Researcher: The surface this nanobody covers on a DUF3240 domain-containing protein is mostly loops, with a little strand and helix.

The target sequence is MIIITKIKFNVTLGLENSNWDLFCIEKELELDFIPDIEDIIEDNGLHFKIESRKFNILERYVTIYLKDYTLINDTVKKDVLKRMEDSGWYYRDPAAYKLLEL

The starting nanobody, numbered sequentially rather than by an antibody scheme, is QVQLVEYGGGSVQAGGYLRLSCVASGSISRILIIGWYRQAPGKERELVASIAGNGRTDYADSVKGRFTISRDNAKNTVYLQMNSLKPEDTAVYYCAAGVKDETIKGYWGQGTQVTVSS

This is the structural model for those sequences.
């Protein structure tokens, strides 16, 4: 029997030495294993390290937070974003940014 | 460790306009999202508009087409341009920021009053 897990990868991108350019990009998929902290995720020539995992026990999915990915300059940013978009990553909708507690 | 200060509130006649400003200071380099919320007396606080670090925006249906959120990163300021104001826009407007910490942590300004007279 193969157990399939719903996984959402989340990574924060930002330009080095820049303010207010941080944003989240996400990818959802199903795997028959759950990557662990410090594992390296390779996707379309990019490498990301897993920083933490949040298990939603009731809804049976896992959010995997990848280490922040610093973009050295605009040229690298364009290349990285194209590779990620080509591989099914999507930008987090501003409506999905829920502010904790009023 | 983020401080947010709202400016630009006031009283205006229906059909008028106001521009709110939110100036951020402190540990602002990790801000992911800044938004405007409003609360009228006896009502729950509601999202009005938000803008993310990549410039993507979201608006409440009630203000779409009338309000515009924008930012000036050089001044660490987010603006809310409010056009075609209506009495139902009367509320205290709060600036709020979501900051990347371990997850997303929220910081709030003290609010600025907007009053629209018919």
């Amino acid at each position: 029997m193969i157990i399939i897990t719903k996984i959402k990868f989340n990574v924060t991108l930002g330009l080095e030495n820049s303010n207010w350019d941080l944003f989240c990009i996400e990818k959802e998929l199903e795997l028959d294993f759950i990557p662990d902290i410090e594992d390296i995720i390779e996707d379309n020539g990019l490498h990301f390290k897993i920083e933490s995992r949040k298990f939603n026990i009731l809804e049976r999915y896992v959010t995997i937070y990848l280490k922040d990915y610093t973009l050295i300059n605009d040229t690298v940013k364009k290349d990285v974003l194209k590779r990620m978009e080509d591989s099914g990553w999507y930008y987090r909708d501003p409506a999905a940014y829920k502010l904790l507690e009023l | 460790q983020v401080q947010l200060v709202e400016y630009g509130g006031g009283s205006v006649q229906a059909g008028g306009y106001l521009r709110l400003s939110c100036v951020a200071s402190g540990s602002i380099s990790r801000i992911l999202i800044i938004g405007w919320y409003r609360q009228a007396p006896g009502k729950e606080r509601e999202l009005v508009a938000s803008i993310a670090g990549n410039g993507r925006t979201d608006y409440a249906d009630s203000v779409k087409g009338r309000f515009t959120i924008s930012r000036d990163n050089a001044k660490n300021t987010v603006y809310l341009q409010m056009n075609s104001l209506k009495p139902e826009d009367t509320a205290v407007y709060y600036c709020a920021a979501g900051v990347k910490d371990e997850t997303i942590k929220g910081y709030w300004g003290q609010g600025t009053q907007v009053t629209v007279s018919s």

Modeller: All structures and binding outcomes here are computed, not measured, and may be mistaken. Each candidate makes swaps in the reference, the best binder so far, and is compared with it.

Researcher: Binder D58, in CDR2, touches target A95 near target D93; binder D101 and E102, in CDR3, lack steady contacts. Does D58Y/D101E/E102G favour binding?

Modeller: It is predicted to, and becomes the reference. Y58 rests against target P94 and A95, and plausibly relieves repulsion from target D93, though the swaps aren't separated here.

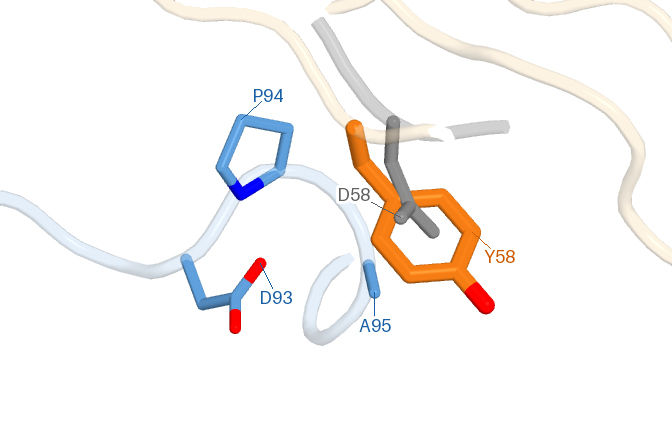
D58Y beside target D93, P94 and A95, with the old side chain gray, the new orange and target residues blue. The close-ups each come from a single predicted structure, whose polar contacts are dashed; some don't hold up in repeat predictions, and the text doesn't count them.

Researcher: Binder S29 touches target N19, and G106 grazes target L102. Does S29G/G106R retain the reference's binding?

Modeller: It falls short in the prediction. R106 gains a salt bridge to target E101, but looser contact with target N19 and L99 may outweigh it.

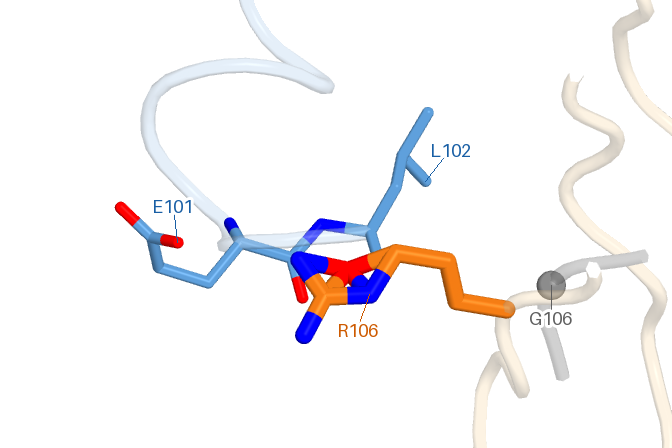
G106R beside target E101 and L102.

Researcher: Binder L32, in CDR1, contacts target L22, F23 and Y97; S50 hydrogen-bonds to target P94's backbone; R56 meets target Y91. Is L32F/S50N/R56K tighter or looser?

Modeller: Far looser, as modelled. F32 trades target F23 for C24, and hydrogen bonds to target P94 and L22 vanish, suggesting a disturbed fit.

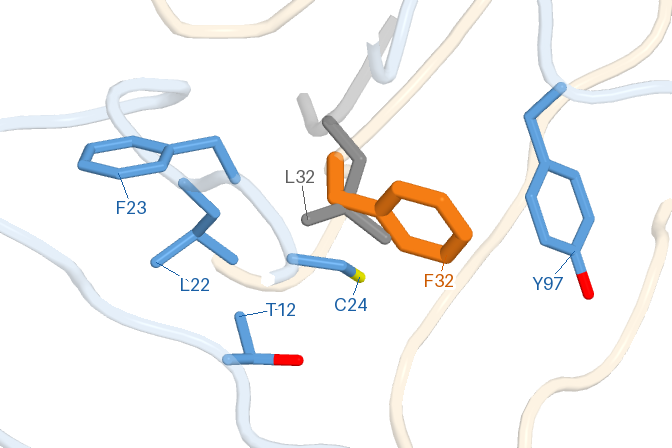
L32F among target L22, F23, C24 and Y97.

Researcher: Does L32P, replacing that same leucine alone, reduce the hold?

Modeller: Yes, the predicted hold drops sharply, with no reliable placement. Proline may distort CDR1's backbone.

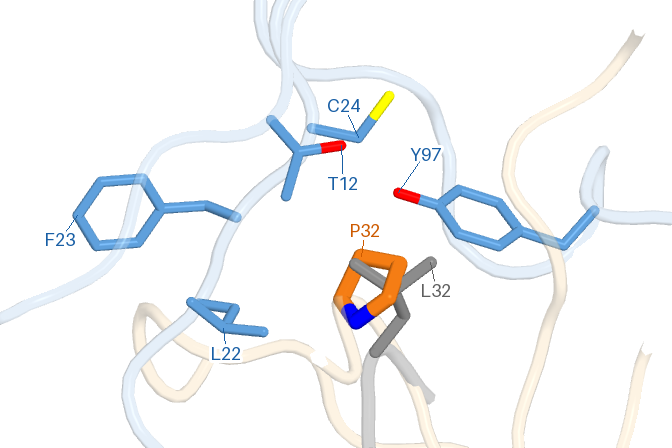
L32P among target L22, F23 and Y97.

Researcher: Binder I33 lies against target P94, Y97 and L99. Does I33V/E101L/G106E, which also changes two positions with little contact, improve or spoil binding?

Modeller: It is expected to spoil it badly. The geometry is uncertain, so lost hydrophobic contact from the shorter valine is only a guess.

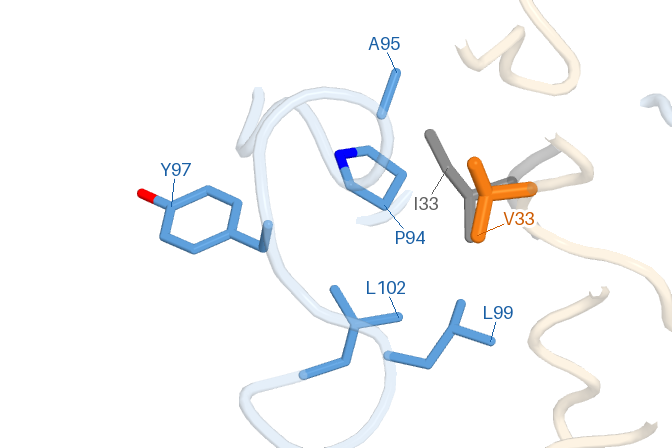
I33V near target P94, Y97 and L99.

Researcher: Binder I31 touches target W20, and G98 brushes target L99. Does I31F/G98S favour binding?

Modeller: It strongly disfavours predicted binding, leaving no dependable arrangement. Either larger residue might crowd its surroundings.

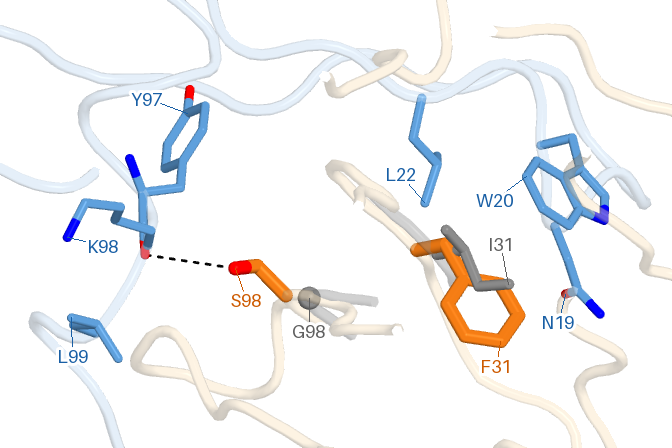
I31F/G98S with target W20 and L99.

Researcher: Binder L32, R56 and G106 sit by target F23, Y91 and L102, respectively. Does L32F/R56K/G106P retain binding?

Modeller: Computed binding falls short. P106 settles against target L102, but F32 again leaves target F23 and K56 loses target Y91, possibly costing more.

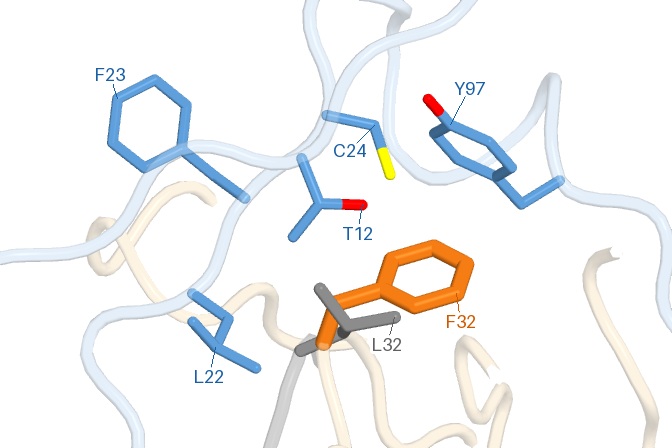
L32F near target L22, F23, C24 and Y97.

Researcher: Binder G53, in CDR2, shares a backbone hydrogen bond with target L22, which binder L32 also touches. Is L32V/G53I tighter or looser?

Modeller: Much looser by prediction, with contacts unresolved. Isoleucine may not fit where glycine approaches so closely.

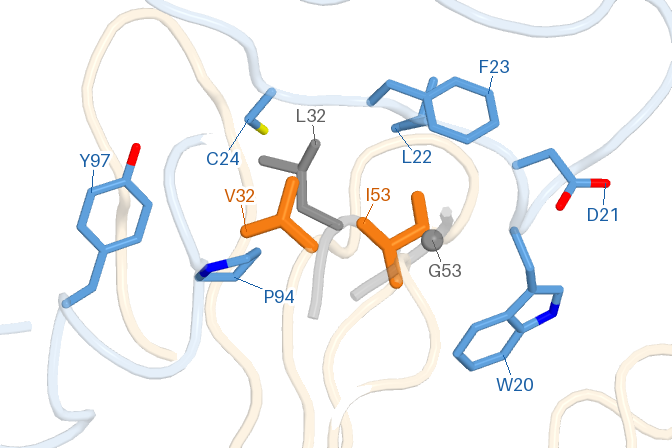
L32V/G53I near target L22, F23 and Y97.

Researcher: Binder I28 contacts target N19 and W20; S29 meets target N19; Y58 covers target P94 and A95. Does I28N/S29N/Y58F reduce the hold?

Modeller: No, the modelled hold is about the same, and the reference stays. N28 loses steady contact, N29 hydrogen-bonds to target N19, and F58 keeps target A95. Gains and losses may cancel.

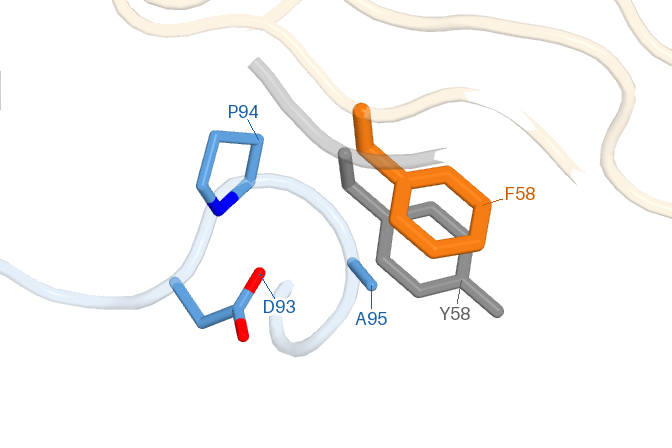
Y58F beside target D93, P94 and A95.

Researcher: Binder I28, L32 and G53 line the target stretch from N19 to F23. Does I28L/L32R/G53N improve or spoil binding?

Modeller: It spoils predicted binding severely, and no trustworthy complex emerges. Arginine's charge may be poorly suited to the hydrophobic target L22 and F23.

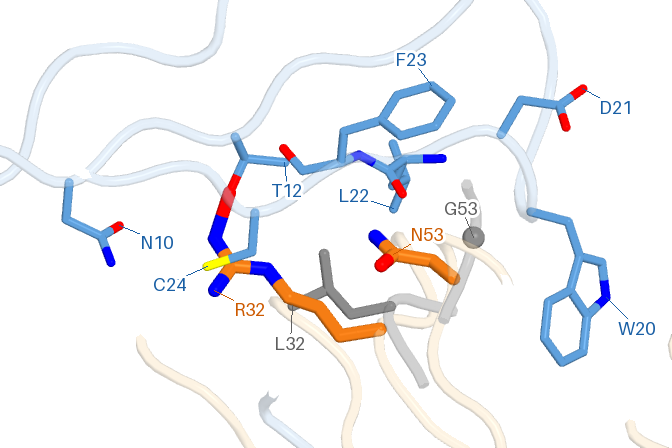
L32R/G53N near target W20, L22 and F23.

Researcher: Binder R30, in CDR1, touches target L22 and forms a salt bridge with target D68. Does R30F favour binding?

Modeller: It greatly disfavours computed binding. Placement is uncertain, but phenylalanine cannot keep the salt bridge, a likely cause.

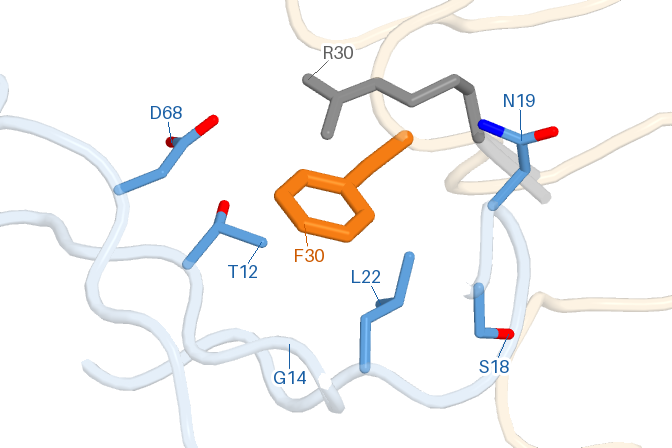
R30F beside target L22 and D68.

Researcher: Binder I28 touches target N19 and W20, while K105 skims target L102. Does I28F/K105H retain binding?

Modeller: It is predicted to fall short. F28 only brushes target N19, and H105 has no steady partner. The phenyl ring may fit less well than isoleucine.

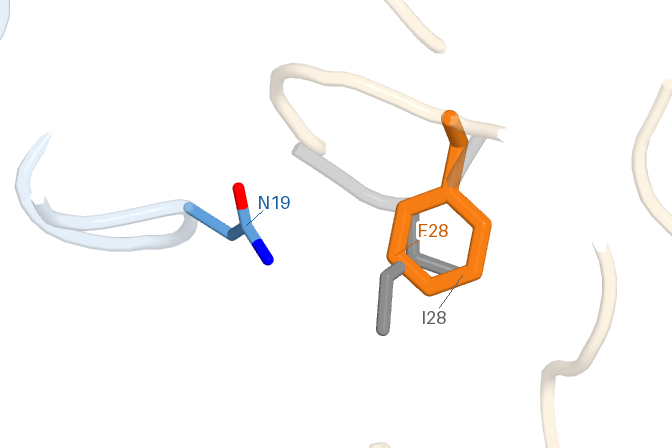
I28F near target N19, with the old binder laid onto the new pose.

Researcher: Binder S29 meets target N19, and N54 meets target F23. Is S29A/N54F tighter or looser?

Modeller: Looser, as computed, although F54 reaches target L15, D21, F23 and K77. A29 loses target N19 and binder Y58 loses target P94, but the contacts give no clear explanation.

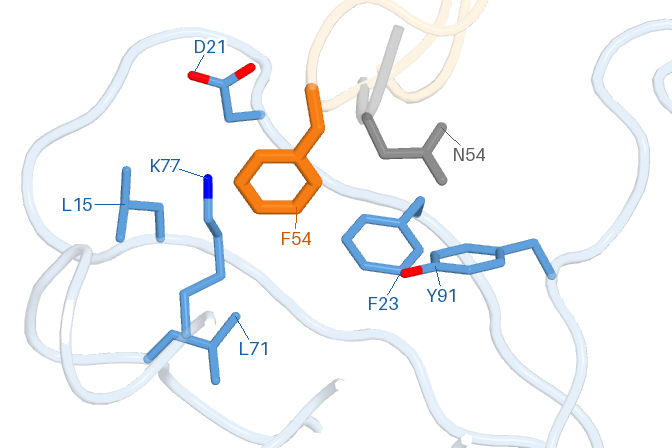
N54F among target L15, D21, F23 and K77.

Researcher: Binder K100, in CDR3, hydrogen-bonds to target T12 and forms a salt bridge with target D68. Does L32N/K100E/G106N, also altering positions beside target L22 and L102, reduce the hold?

Modeller: Yes, the expected hold is far weaker, without a credible placement. E100 could repel target D68, though the other swaps may contribute.

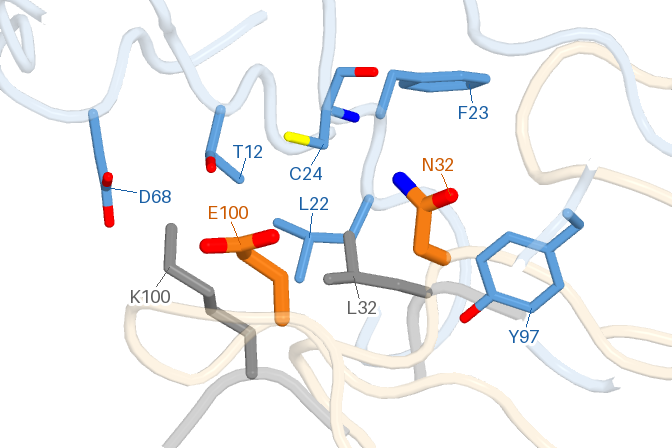
L32N/K100E near target T12, L22 and D68.

Researcher: Binder A97, in CDR3, grazes target L99. Does A97V improve or spoil binding?

Modeller: It improves predicted binding and becomes the reference. V97 still only grazes target L99, but binder I28, R30 and I31 gain backbone hydrogen bonds with target N19. Valine may help seat CDR1 indirectly.

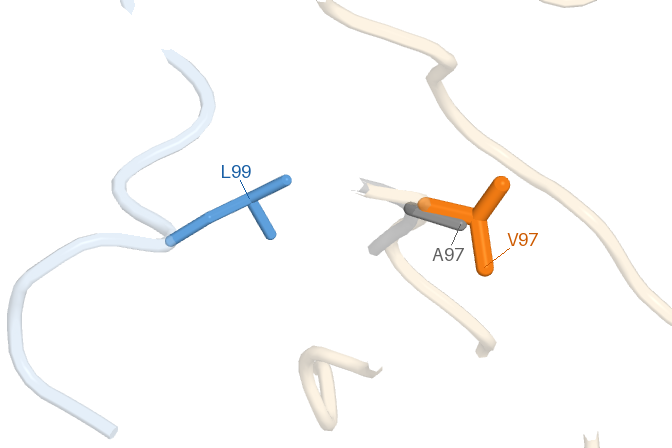
A97V beside target L99.

Researcher: Binder I34 contacts target W20, while binder T103 has no steady partner. Does I34V/T103P favour binding?

Modeller: It does in the prediction, and both swaps carry forward. V34 keeps target W20, P103 makes no steady contact, and binder I31 now rests against target N19. Proline might stiffen CDR3, but the contacts don't settle the cause.

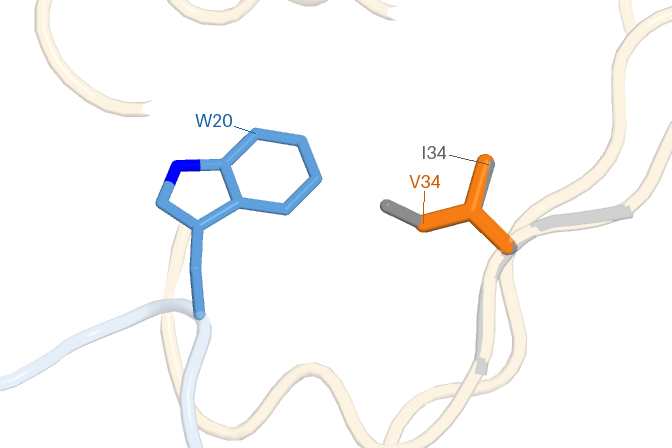
I34V beside target W20.

Researcher: Binder Y58 covers target P94 and A95. Does Y58D retain binding?

Modeller: Modelled binding falls short. D58 touches target P94 but returns negative charge beside target D93, and binder S50 loses its hydrogen bond. This isolated reversal supports tyrosine over aspartate.

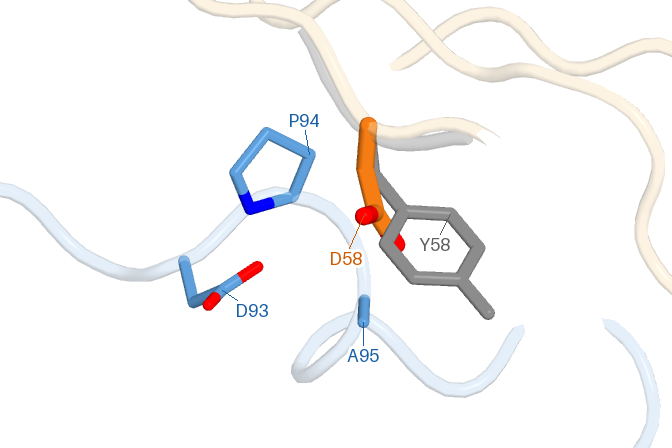
Y58D beside target D93, P94 and A95.

Researcher: Binder L32 contacts target L22, F23 and Y97, and binder T57 brushes target P94. Is L32T/T57V tighter or looser?

Modeller: Tighter by prediction, making it the reference. T32 keeps only target L22, V57 still brushes target P94, and binder I104 gains a backbone hydrogen bond with target L100. The loops may settle better, though neither swap is isolated.

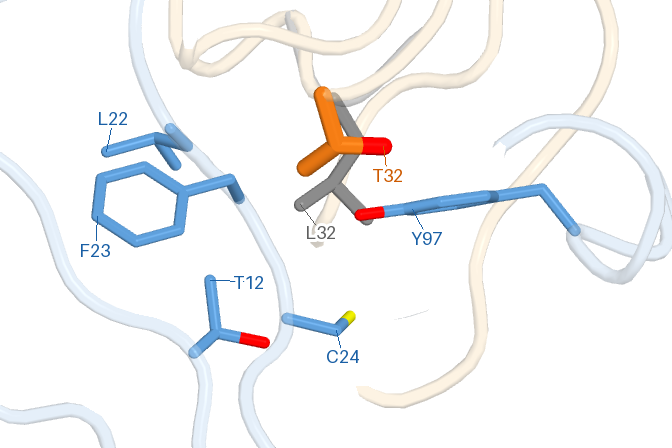
L32T among target L22, F23 and Y97.

Researcher: Which design is best overall?

Modeller: The one carrying L32T/I34V/T57V/D58Y/A97V/D101E/E102G/T103P, predicted to bind far better than the start, with a confidently modelled interface. Its sequence is QVQLVEYGGGSVQAGGYLRLSCVASGSISRITIVGWYRQAPGKERELVASIAGNGRVYYADSVKGRFTISRDNAKNTVYLQMNSLKPEDTAVYYCAVGVKEGPIKGYWGQGTQVTVSS

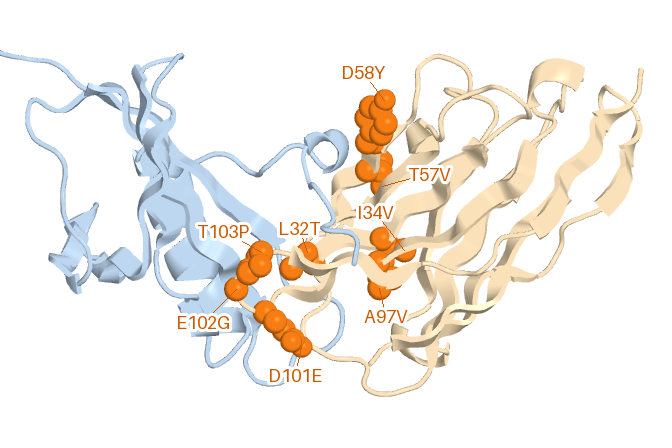
The final complex, target pale blue and binder pale orange, with side chains that differ from the start as orange spheres.

Researcher: What does this target want from a binder?

Modeller: The predictions favour aliphatic side chains at binder 28, 31 and 34 around target W20, and binder I33 against target P94 and Y97. They favour positive charges at binder 30 and 100 beside target D68, an uncharged aromatic at binder 58, and valine at binder 97. Backbone hydrogen bonds to target N19, L22 and L100 complete the interface, including one from binder G53.

They argue against proline at binder 32, phenylalanine at 30 and aspartate at 58. Less certainly, because the swaps involved come in combinations, they discourage extra bulk at binder 31, 32 and 53, and negative charge at 100.